# Side-Chain Substitutions in a Minibinder Against an Anti-Sigma Factor

The target is an anti-sigma factor from Flavobacteriaceae, and the sequence shown may be only one domain of it.

Target sequence: MLFAGFSYFQWEQNKSLQEENTRVASQFKNLEENMKNQLEDVRNQFIVLNNPATRKYAVNGKKEGRELKAIAYVNPVKKLSYINVSNVPNLPENKCFQMWAEVNGELVNLGVIKQFDDKDKLLALPYAENAVGYITIEPEGGNTAPTVKNIVANIKY

Starting minibinder sequence: ESLREKLFEQMLKDLPEVFSPDVPLSIKKQYLRILKKYFEAFKDDMKDDLKERVRSAIDEMEKKLQ

A model of the two together, with the target as the first chain:
């Protein structure tokens, strides 16, 4: 009885350790991939800021977004697009600005934008030769689709 | 050599360029945040030589940014 119980306990411990080792190895692989991707993003930001093929497009807001300030950086050689949003004006508490792209006829939700502490922050944009972007006003928390009547900026990139 | 070791070695190699005066503060801060985050995640699995070099780099970057 005691030997059978001990052997079963050892078998359960070994199985549990093997499952945990597999989980930990998967977590490390995910962390390595995340590290690689975050480094690539920072390098691409450096590229778009310093590469002579990069083009800059000022974004001017209208209506409630007229104080928005943003610059799109587009490098067609490296196929990279970024946007700096240096000023985001306040809105009523029940509203937010939300950024969108249309890439090859497909809508991409780029997320809610709020004033960044770092005014030099660059956000990645999907690169395509015919991509366009825009900013809308949406209910606080954002929307699943843009409210076209509420477009307050167009982004050429 | 593992992927994480290659990534840390590349970060250490690139550090002087990242801290050149022409590089915006936002990029310098992102680089430090990445280095610190993944050092904390991997430090117990790092070889002592690389671990100490990364720790020293983080300390130097923090001093330069504040």
């Amino acid at each position: 009885m005691l030997f059978a119980g001990f052997s079963y306990f050892q078998w359960e411990q070994n199985k549990s350790l093997q499952e945990e080792n597999t989980r930990v190895a998967s977590q490390f692989k995910n962390l390595e991939e995340n590290m690689k991707n975050q480094l690539e993003d920072v390098r691409n930001q450096f590229i778009v800021l310093n590469n002579p093929a990069t083009r800059k497009y000022a974004v001017n807001g209208k209506k409630e977004g007229r104080e928005l300030k943003a610059i799109a950086y587009v490098n067609p050689v490296k196929k990279l697009s970024y946007i700096n949003v240096s000023n985001v004006p306040n809105l009523p508490e029940n509203k937010c600005f939300q950024m969108w792209a249309e890439v090859n006829g497909e809508l991409v939700n780029l997320g809610v934008i709020k004033q960044f502490d770092d005014k030099d922050k660059l956000l990645a944009l999907p690169y395509a030769e015919n991509a366009v972007g825009y900013i809308t006003i949406e209910p606080e928390g954002g929307n699943t689709a843009p409210t076209v009547k509420n477009i307050v900026a167009n982004i050429k990139y | 050599e593992s992927l994480r070791e290659k990534l840390f070695e590349q970060m250490l190699k690139d550090l002087p360029e990242v801290f050149s005066p022409d590089v915006p503060l936002s990029i310098k801060k992102q680089y430090l945040r990445i280095l610190k985050k993944y050092f904390e995640a991997f430090k117990d699995d790092m070889k002592d030589d690389l671990k100490e070099r990364v720790r020293s780099a983080i300390d130097e970057m923090e001093k330069k940014l504040q």

The structures and binding outcomes below are all computational estimates drawn from predicted interfaces; none has been measured.

## 1. Phe8→Ile and Gln30→Glu

The starting design served as the first current lead. Its Phe8, on helix 1, lay against the target's Met35. Its Gln30, on helix 2, rested on the target's Val42 and hydrogen-bonded to the target's Gln45. This variant changed both residues.

Change: Phe8→Ile with Gln30→Glu. Predicted effect on the binder's hold on the target: much looser. The starting design stayed the current lead.

Ile8 still met Met35, and Glu30 still met Val42, but the hydrogen bond to Gln45 was gone. Binder residues Met11 and Ile27 picked up contacts with the target's Met35 and Leu49, which evidently did not compensate. Losing the hydrogen bond may have contributed, though the pair cannot be separated here.

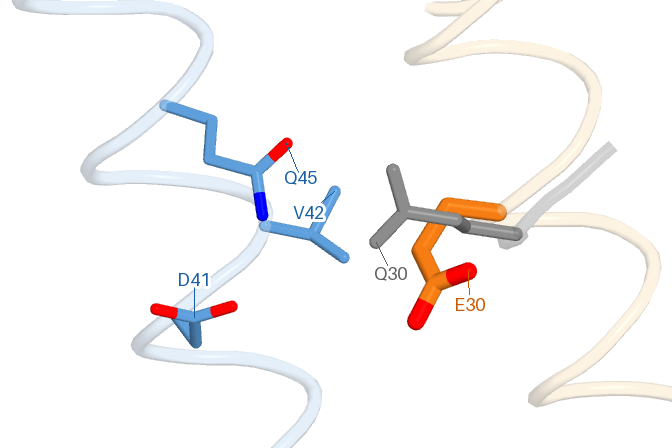
Close-up of Gln30→Glu, with the old side chain in gray, the new one in orange and the target's Asp41, Val42 and Gln45 in blue. The close-ups each come from a single predicted structure, whose polar contacts are dashed; a bond that most other predictions lack is treated as absent in the text.

## 2. Tyr38→Leu and Phe42→Asp

Both residues sit on helix 2. Tyr38 touched the target's Leu31, Asn34, Met35 and Gln38, and also hydrogen-bonded to Gln38. Phe42 was in contact with the target's Phe28, Leu31 and Glu32.

Scoring Tyr38→Leu with Phe42→Asp suggested much poorer predicted binding to the target. The starting design remained the current lead.

The modelling found no reliable placement for this variant, so its new contacts cannot be described. One plausible factor is that Asp42 put a negative charge where an aromatic ring had met a largely nonpolar patch that also includes the acidic Glu32. The part played by Tyr38→Leu is unknown.

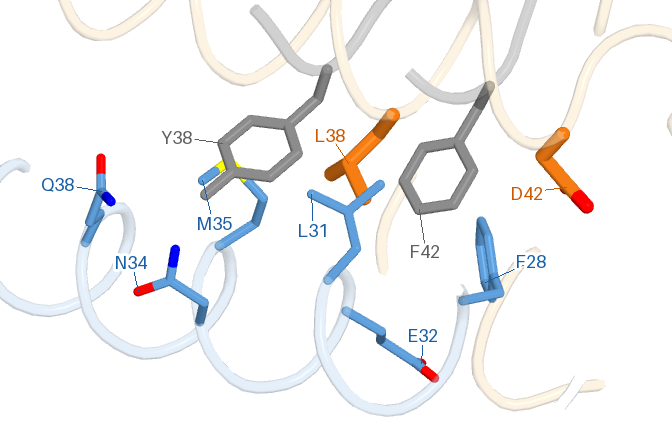
Close-up of Tyr38→Leu and Phe42→Asp with the target's Phe28, Leu31, Glu32, Asn34, Met35 and Gln38.

## 3. Pro24→Ser and Ala41→Lys

Pro24, in the loop between the helices, rested on the target's Leu49. Ala41, on helix 2, only grazed the target's Leu31.

In silico, the affinity of the Pro24→Ser, Ala41→Lys variant improved over the current lead. Both substitutions were carried forward, making this variant the new lead.

Ser24 had only a marginal contact with Leu49, but the binder's Ile27 now reached that residue, and Ser26 gained a hydrogen bond to the target's Asp118. Lys41 made a fuller contact with Leu31, probably because its side chain is much longer than alanine's. Which substitution mattered more was not resolved.

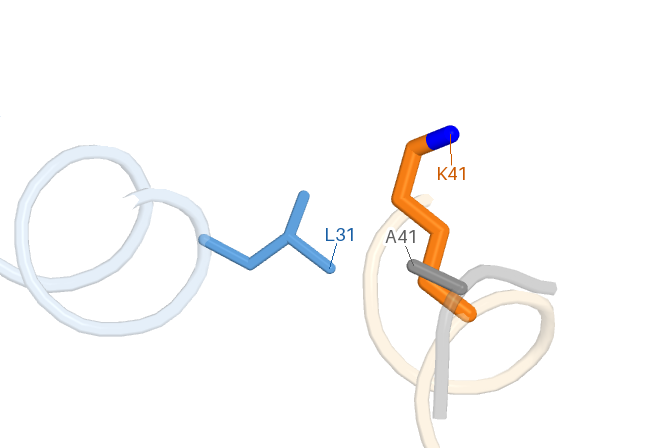
Close-up of Ala41→Lys with the target's Leu31.

## 4. Arg4→Lys and Leu7→Trp

These neighbors lie on helix 1. Arg4 touched the target's Phe28 and Glu32, formed a salt bridge with Glu32, and hydrogen-bonded to it through its own backbone. Leu7 sat against the target's Met35 and Lys36.

Basically, Arg4→Lys with Leu7→Trp was predicted to push binding sharply downward. The current lead did not change.

No trustworthy pose emerged, leaving the new contacts undefined. Lysine keeps arginine's positive charge, so the much bulkier Trp7 is the likelier source of trouble, but that is an inference from size alone.

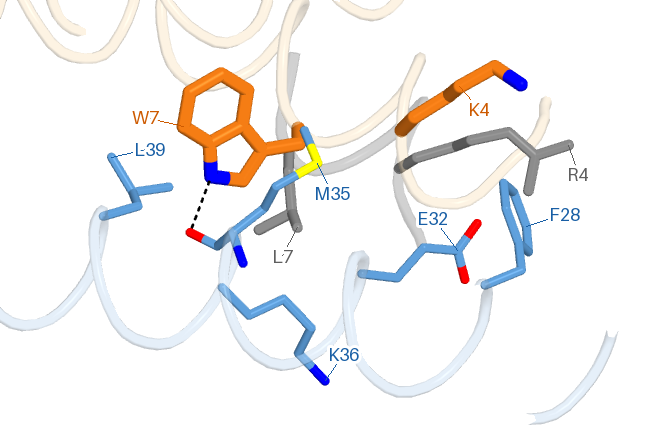
Close-up of Leu7→Trp and Arg4→Lys with the target's Phe28, Glu32, Met35, Lys36 and Leu39.

## 5. Arg4→Ala and Ile27→Val

Arg4 had the same contacts as before: Phe28 and Glu32 on the target, with a salt bridge and a backbone hydrogen bond to Glu32. Ile27, near the start of helix 2, lay against the target's Gln45 and Leu49.

Here's my read on Arg4→Ala with Ile27→Val: probably a loss in predicted affinity. Neither substitution was kept.

Ala4 retained the backbone hydrogen bond and some contact with Glu32, but not the salt bridge or the Phe28 contact. Val27 made only slight contact with the target's Val42, Gln45 and Leu49, as might be expected of a smaller side chain. Elsewhere, the binder's Leu3 gained a backbone hydrogen bond to Glu32, and Phe42 reached Met35. The loss could stem from either substitution or both.

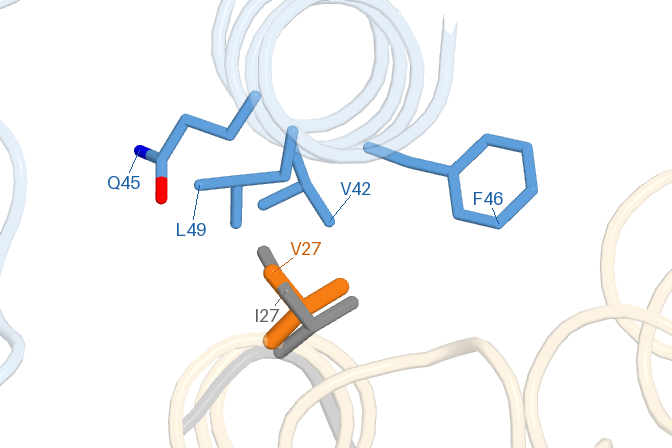
Close-up of Ile27→Val with the target's Val42, Gln45, Phe46 and Leu49.

## 6. Val18→Met and Asp45→Arg

Val18, toward the end of helix 1, had no lasting contact with the target. Asp45, in the loop after helix 2, touched the target's Phe28.

Change: Val18→Met with Asp45→Arg. Predicted effect on the binder's hold on the target: tighter. Both substitutions were carried forward, and this variant became the current lead.

Met18 now met the target's Phe46, plausibly because methionine is longer than valine while still being nonpolar. Arg45 kept the contact with Phe28. The binder's Glu17 also gained a salt bridge with the target's Arg43. The separate contributions of the two substitutions remain unknown.

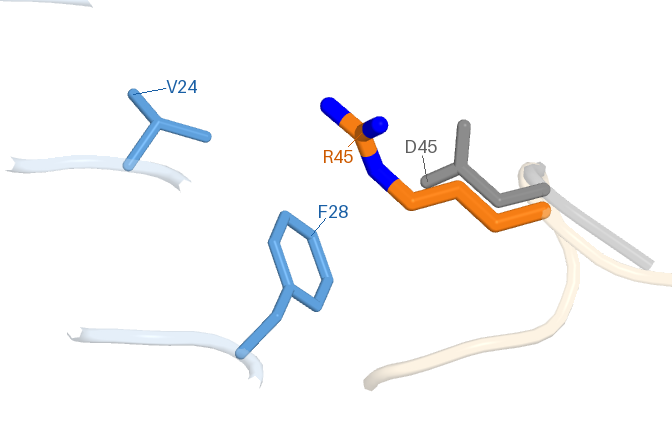
Close-up of Asp45→Arg with the target's Val24 and Phe28.

## 7. Arg4→Ala and Asp22→Gly

Arg4→Ala appeared again, now in the newer lead, where Arg4 contacted the target's Glu32 through side-chain packing, a salt bridge and a backbone hydrogen bond. Asp22, in the loop between the helices, just brushed the target's Asn50.

Scoring Arg4→Ala with Asp22→Gly suggested essentially unchanged predicted binding to the target. The current lead stayed in place.

Ala4 kept the backbone hydrogen bond and a contact with Glu32 but lost the salt bridge, while Gly22 still only brushed Asn50. The binder's Asp14 gained a salt bridge with the target's Arg43, which may have offset the lost one. Here, at least, the Arg4 side chain looked dispensable, although a compensating effect from Asp22→Gly cannot be excluded.

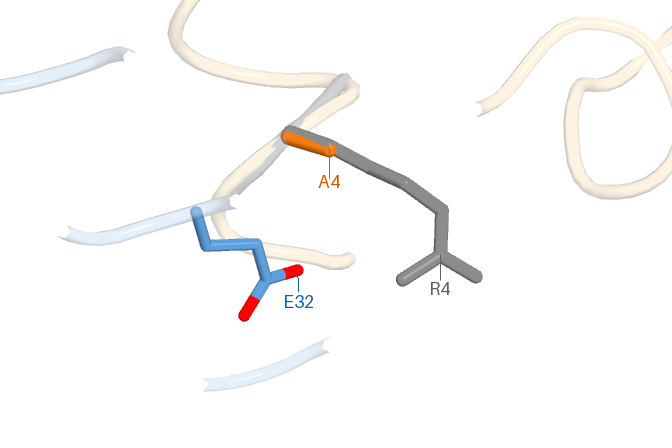
Close-up of Arg4→Ala with the target's Glu32.

## 8. Met18→Phe and Arg45→Tyr

This variant revisited two positions. Met18 rested on the target's Phe46, and Arg45 on the target's Phe28.

In silico, the affinity of the Met18→Phe, Arg45→Tyr variant was on par with the current lead, which was retained.

Phe18 spread its contact over the target's Val42, Arg43 and Phe46, while Tyr45 stayed against Phe28. Binder residues Arg4, Asp14 and Tyr31 gained contacts with Phe28, Arg43 and Val42 respectively, but Gln30 lost its contact with Val42. The larger aromatic side chains seem to suit these positions about as well, without a clear net benefit.

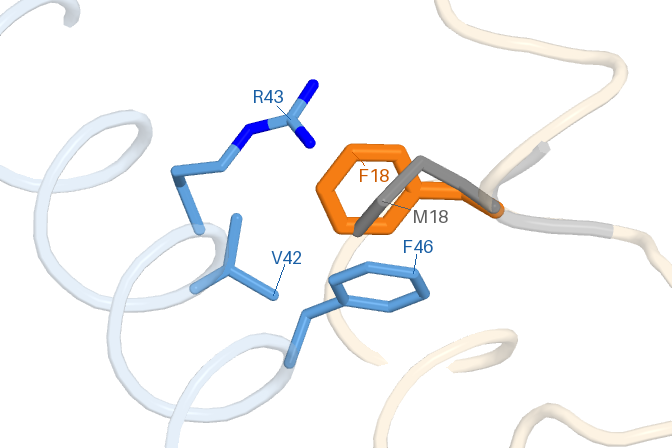
Close-up of Met18→Phe with the target's Val42, Arg43 and Phe46.

## 9. Lys37→Glu and Tyr38→Ile

On helix 2, Lys37 made only marginal contact with the target's Gln38. Its neighbor Tyr38 touched Leu31, Asn34, Met35 and Gln38 on the target, with a hydrogen bond to Gln38.

Basically, Lys37→Glu with Tyr38→Ile was predicted to push binding strongly downward. The current lead was unchanged.

The variant's position on the target could not be predicted with confidence. Isoleucine has neither tyrosine's ring nor its hydroxyl group, so it could not replace the hydrogen bond to Gln38. That may explain part of the loss, but Lys37→Glu also reversed a charge, and the two effects were not separated.

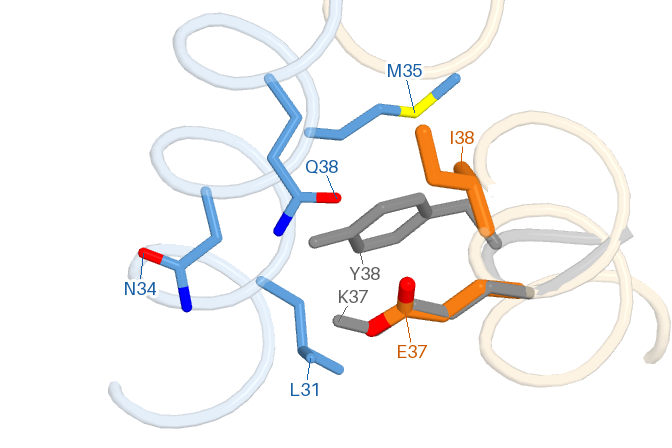
Close-up of Tyr38→Ile and Lys37→Glu, laid onto the earlier design's pose, with the target's Leu31, Asn34, Met35 and Gln38.

## 10. Glu17→Met and Lys37→Tyr

Glu17, on helix 1, formed a salt bridge with the target's Arg43 and lay against Phe46. Lys37 again had just a slight contact with the target's Gln38.

Here's my read on Glu17→Met with Lys37→Tyr: probably no real difference in predicted affinity. The current lead was kept.

Met17 maintained the Phe46 contact but, being uncharged, could not form the salt bridge. Tyr37 had no stable contact with the target. The side chain of the binder's Tyr38 gained a hydrogen bond to the backbone of the target's Met35. The Glu17 salt bridge therefore did not appear essential in this pairing.

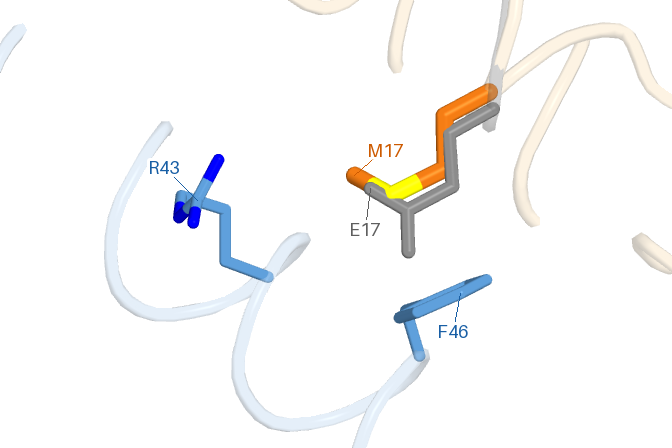
Close-up of Glu17→Met with the target's Arg43 and Phe46.

## 11. Val23→Asp and Tyr31→Ile

Val23, in the loop between the helices, sat against the target's Phe46. Tyr31, on helix 2, lightly touched the target's Leu39 and Val42.

Change: Val23→Asp with Tyr31→Ile. Predicted effect on the binder's hold on the target: much looser. The current lead stood.

With no dependable pose, there were no new contacts to compare. Replacing nonpolar valine with charged aspartate beside Phe46 is a likely contributor, though the effect of Tyr31→Ile was not isolated.

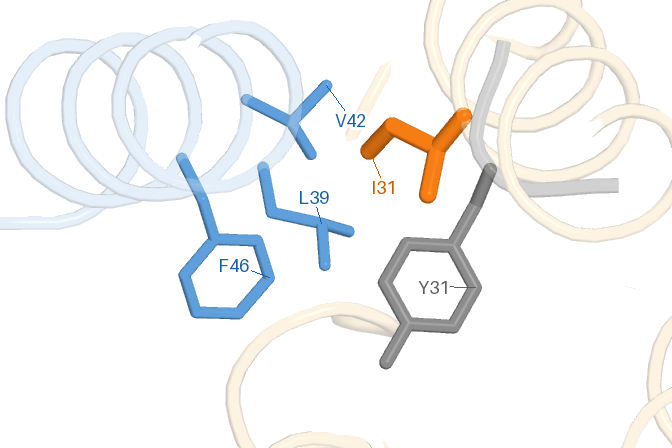
Close-up of Tyr31→Ile with the target's Leu39, Val42 and Phe46.

## 12. Leu3→Tyr and Lys37→Asn

Leu3, near the start of helix 1, rested on the target's Glu32. Lys37 barely met the target's Gln38.

Scoring Leu3→Tyr with Lys37→Asn suggested roughly unchanged predicted binding to the target. Neither substitution was carried forward.

Tyr3 touched both Glu32 and Lys36 on the target, consistent with its larger size. Asn37 made no lasting contact, and the binder's Arg4 lost its backbone hydrogen bond to Glu32. The added reach at position 3 brought no clear net gain.

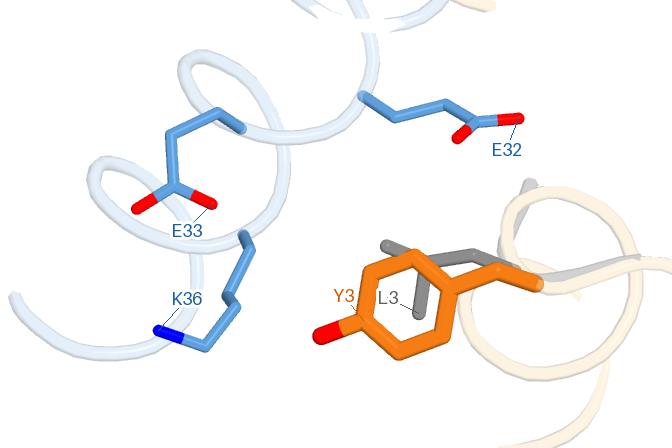
Close-up of Leu3→Tyr with the target's Glu32, Glu33 and Lys36.

## 13. Leu7→Val and Phe8→Tyr

Both residues are on helix 1. In the current lead, Leu7 touched the target's Met35, Lys36 and Leu39, and Phe8 lay against Met35.

In silico, the affinity of the Leu7→Val, Phe8→Tyr variant declined greatly relative to the current lead, which was retained.

Val7 kept only Lys36, whereas Tyr8 still met Met35. Asp14 and Tyr31 on the binder gained contacts with the target's Arg43 and Val42, but Leu3, Arg4 and Ser26 each lost one. Valine's smaller side chain probably accounts for the reduced contact at position 7; the cost of Phe8→Tyr remains uncertain.

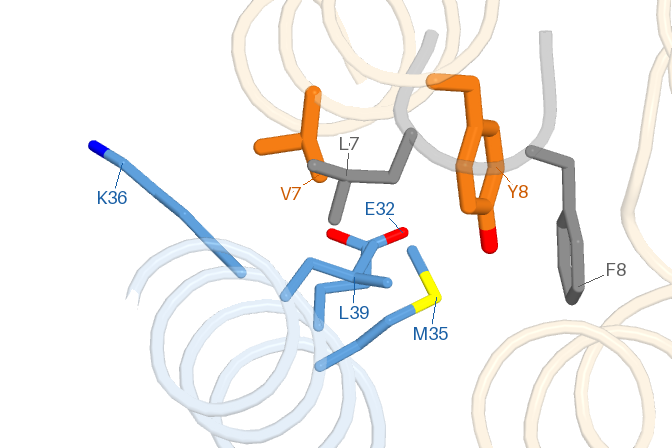
Close-up of Leu7→Val and Phe8→Tyr with the target's Glu32, Met35, Lys36 and Leu39.

## 14. Ile34→Val and Phe42→Ala

On helix 2, Ile34 contacted the target's Gln38, Leu39 and Val42. Phe42 contacted Phe28, Leu31 and Glu32.

Basically, Ile34→Val with Phe42→Ala was predicted to push binding far downward. The current lead remained.

The prediction did not settle on a credible pose. Both substitutions removed nonpolar bulk, and Phe42→Ala removed much more of it, so the loss of the large side chain at position 42 is a reasonable suspect. The pairing does not prove it.

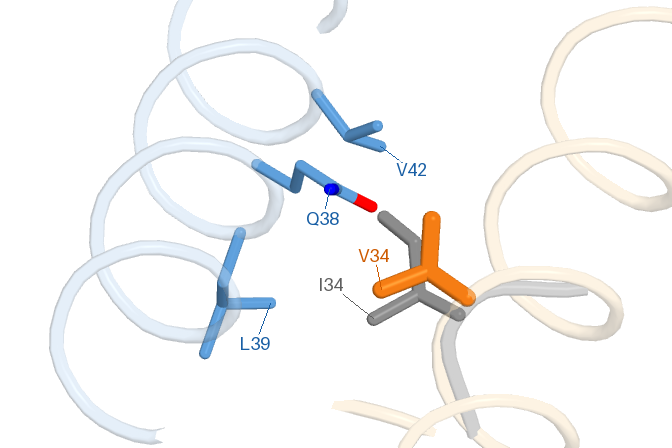
Close-up of Ile34→Val, laid onto the earlier design's pose, with the target's Gln38, Leu39 and Val42.

## 15. Leu3→Phe and Phe42→Glu

Leu3 rested on the target's Glu32, while Phe42 met the target's Phe28, Leu31 and Glu32.

Here's my read on Leu3→Phe with Phe42→Glu: probably a large loss in predicted affinity. The current lead was kept.

Phe3 still touched Glu32, but Glu42 held no stable contact with the target. Its negative charge was probably a poor match for a site containing nonpolar residues and Glu32. Several other contacts shifted: Arg4, Asp14 and Tyr38 on the binder each gained one, while Arg4 lost its backbone hydrogen bond and Tyr38 lost Asn34.

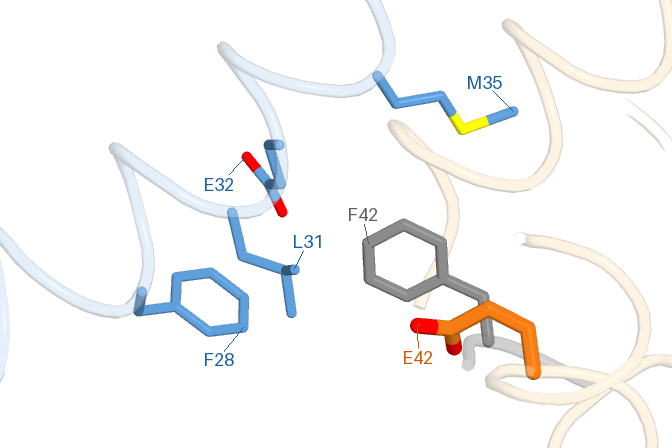
Close-up of Phe42→Glu with the target's Phe28, Leu31, Glu32 and Met35.

## 16. Leu3→Phe and Gln30→Ala

Leu3 again lay against the target's Glu32. Gln30 rested on the target's Val42 and hydrogen-bonded to Gln45.

Change: Leu3→Phe with Gln30→Ala. Predicted effect on the binder's hold on the target: looser. The current lead was unchanged.

Phe3 reached Lys36 as well as Glu32. Ala30 barely met Val42 and could not form a side-chain hydrogen bond to Gln45, a likely contributor to the decline. Arg4 on the binder also lost its backbone hydrogen bond to Glu32.

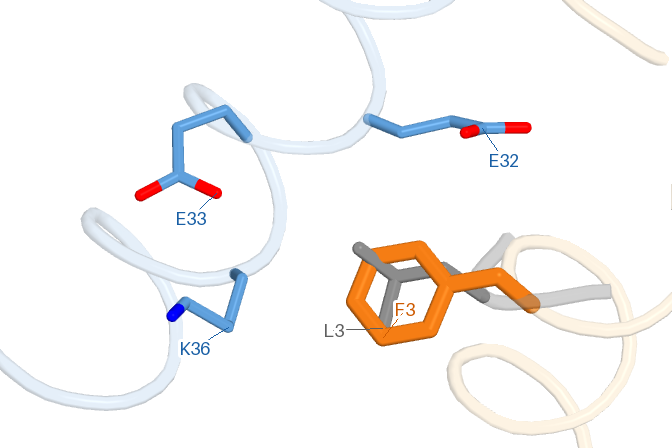
Close-up of Leu3→Phe with the target's Glu32, Glu33 and Lys36.

## 17. Gln10→Glu and Phe42→Leu

Gln10, on helix 1, had no lasting contact with the target. Phe42 occupied its usual place against Phe28, Leu31 and Glu32.

Scoring Gln10→Glu with Phe42→Leu suggested little change in predicted binding to the target. The current lead was retained.

Glu10 and the binder's Asp14 both formed salt bridges with the target's Arg43, while Glu17 lost its own. Leu42 kept Phe28 and Leu31 but not Glu32, and Arg4 lost its backbone hydrogen bond. Leucine is still a sizeable nonpolar side chain, which may be why position 42 tolerated it, although help from Glu10 is possible.

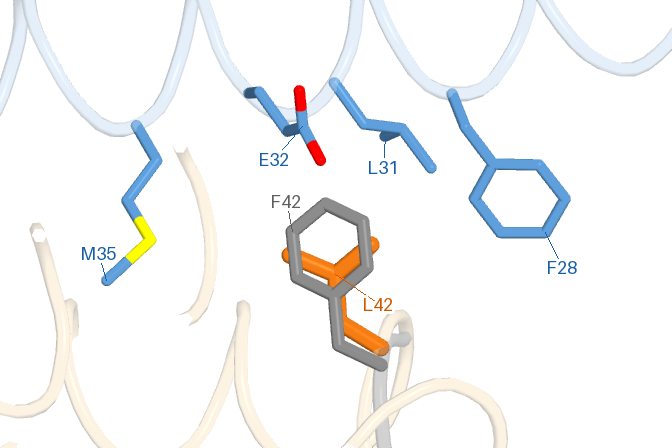
Close-up of Phe42→Leu with the target's Phe28, Leu31, Glu32 and Met35.

## The overall best design

The best predicted design was the variant from trial 6. It differed from the starting design by Val18→Met, Pro24→Ser, Ala41→Lys and Asp45→Arg, and was predicted to bind better than that design, with a confidently modelled interface.

Final binder sequence: ESLREKLFEQMLKDLPEMFSPDVSLSIKKQYLRILKKYFEKFKDRMKDDLKERVRSAIDEMEKKLQ

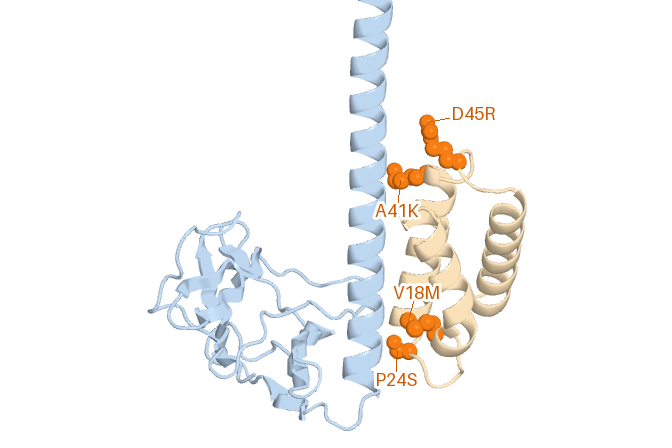
The whole final complex, with the target in pale blue, the binder in pale orange and the side chains that differ from the start as orange spheres.

## What this target wants from a binder

The predictions favor a two-helix binder with a nonpolar core of contacts, supported by a few polar ones. On helix 1, they favor Leu7 against the target's Met35, Lys36 and Leu39: pairs containing the larger Trp or the smaller Val both fell far behind. Phe8 is best left alone for now, since Ile and Tyr appeared only in pairs that lost heavily, but neither was tested by itself. Position 18 suits a longer nonpolar side chain that reaches Phe46, with Met and Phe predicted to perform similarly.

On helix 2, position 42 needs a sizeable nonpolar side chain against Phe28 and Leu31. Phe and Leu were both compatible with strong predicted binding, whereas pairs with Asp, Glu or Ala fared far worse. Tyr38 combines broad contact with a hydrogen bond to Gln38, and both pairs that replaced it with a purely nonpolar residue lost badly. Gln30 is worth keeping for its hydrogen bond to Gln45, since the pairs with Glu and Ala both lost that bond and ranked lower. Ile27 and Ile34 also appear well suited to their nonpolar surroundings, but the evidence against Val at either position is confounded by its partner substitution.

Other positions look more forgiving. Tyr at position 3 matched Leu, while Phe there was seen only in losing pairs. Position 45 accepted Arg or Tyr beside Phe28. The salt bridges from Arg4 and Glu17 were each lost once without a clear predicted penalty, though another loss of the Arg4 side chain accompanied a decline. Lys41 belongs to a favorable pair, but its own share of the gain is unproven.

The main things to avoid are negative charge at position 42, probably also at position 23 beside Phe46, and large changes in side-chain size at position 7. Extra contacts alone are not a reliable guide: several variants gained some and were still predicted to bind no better, or worse.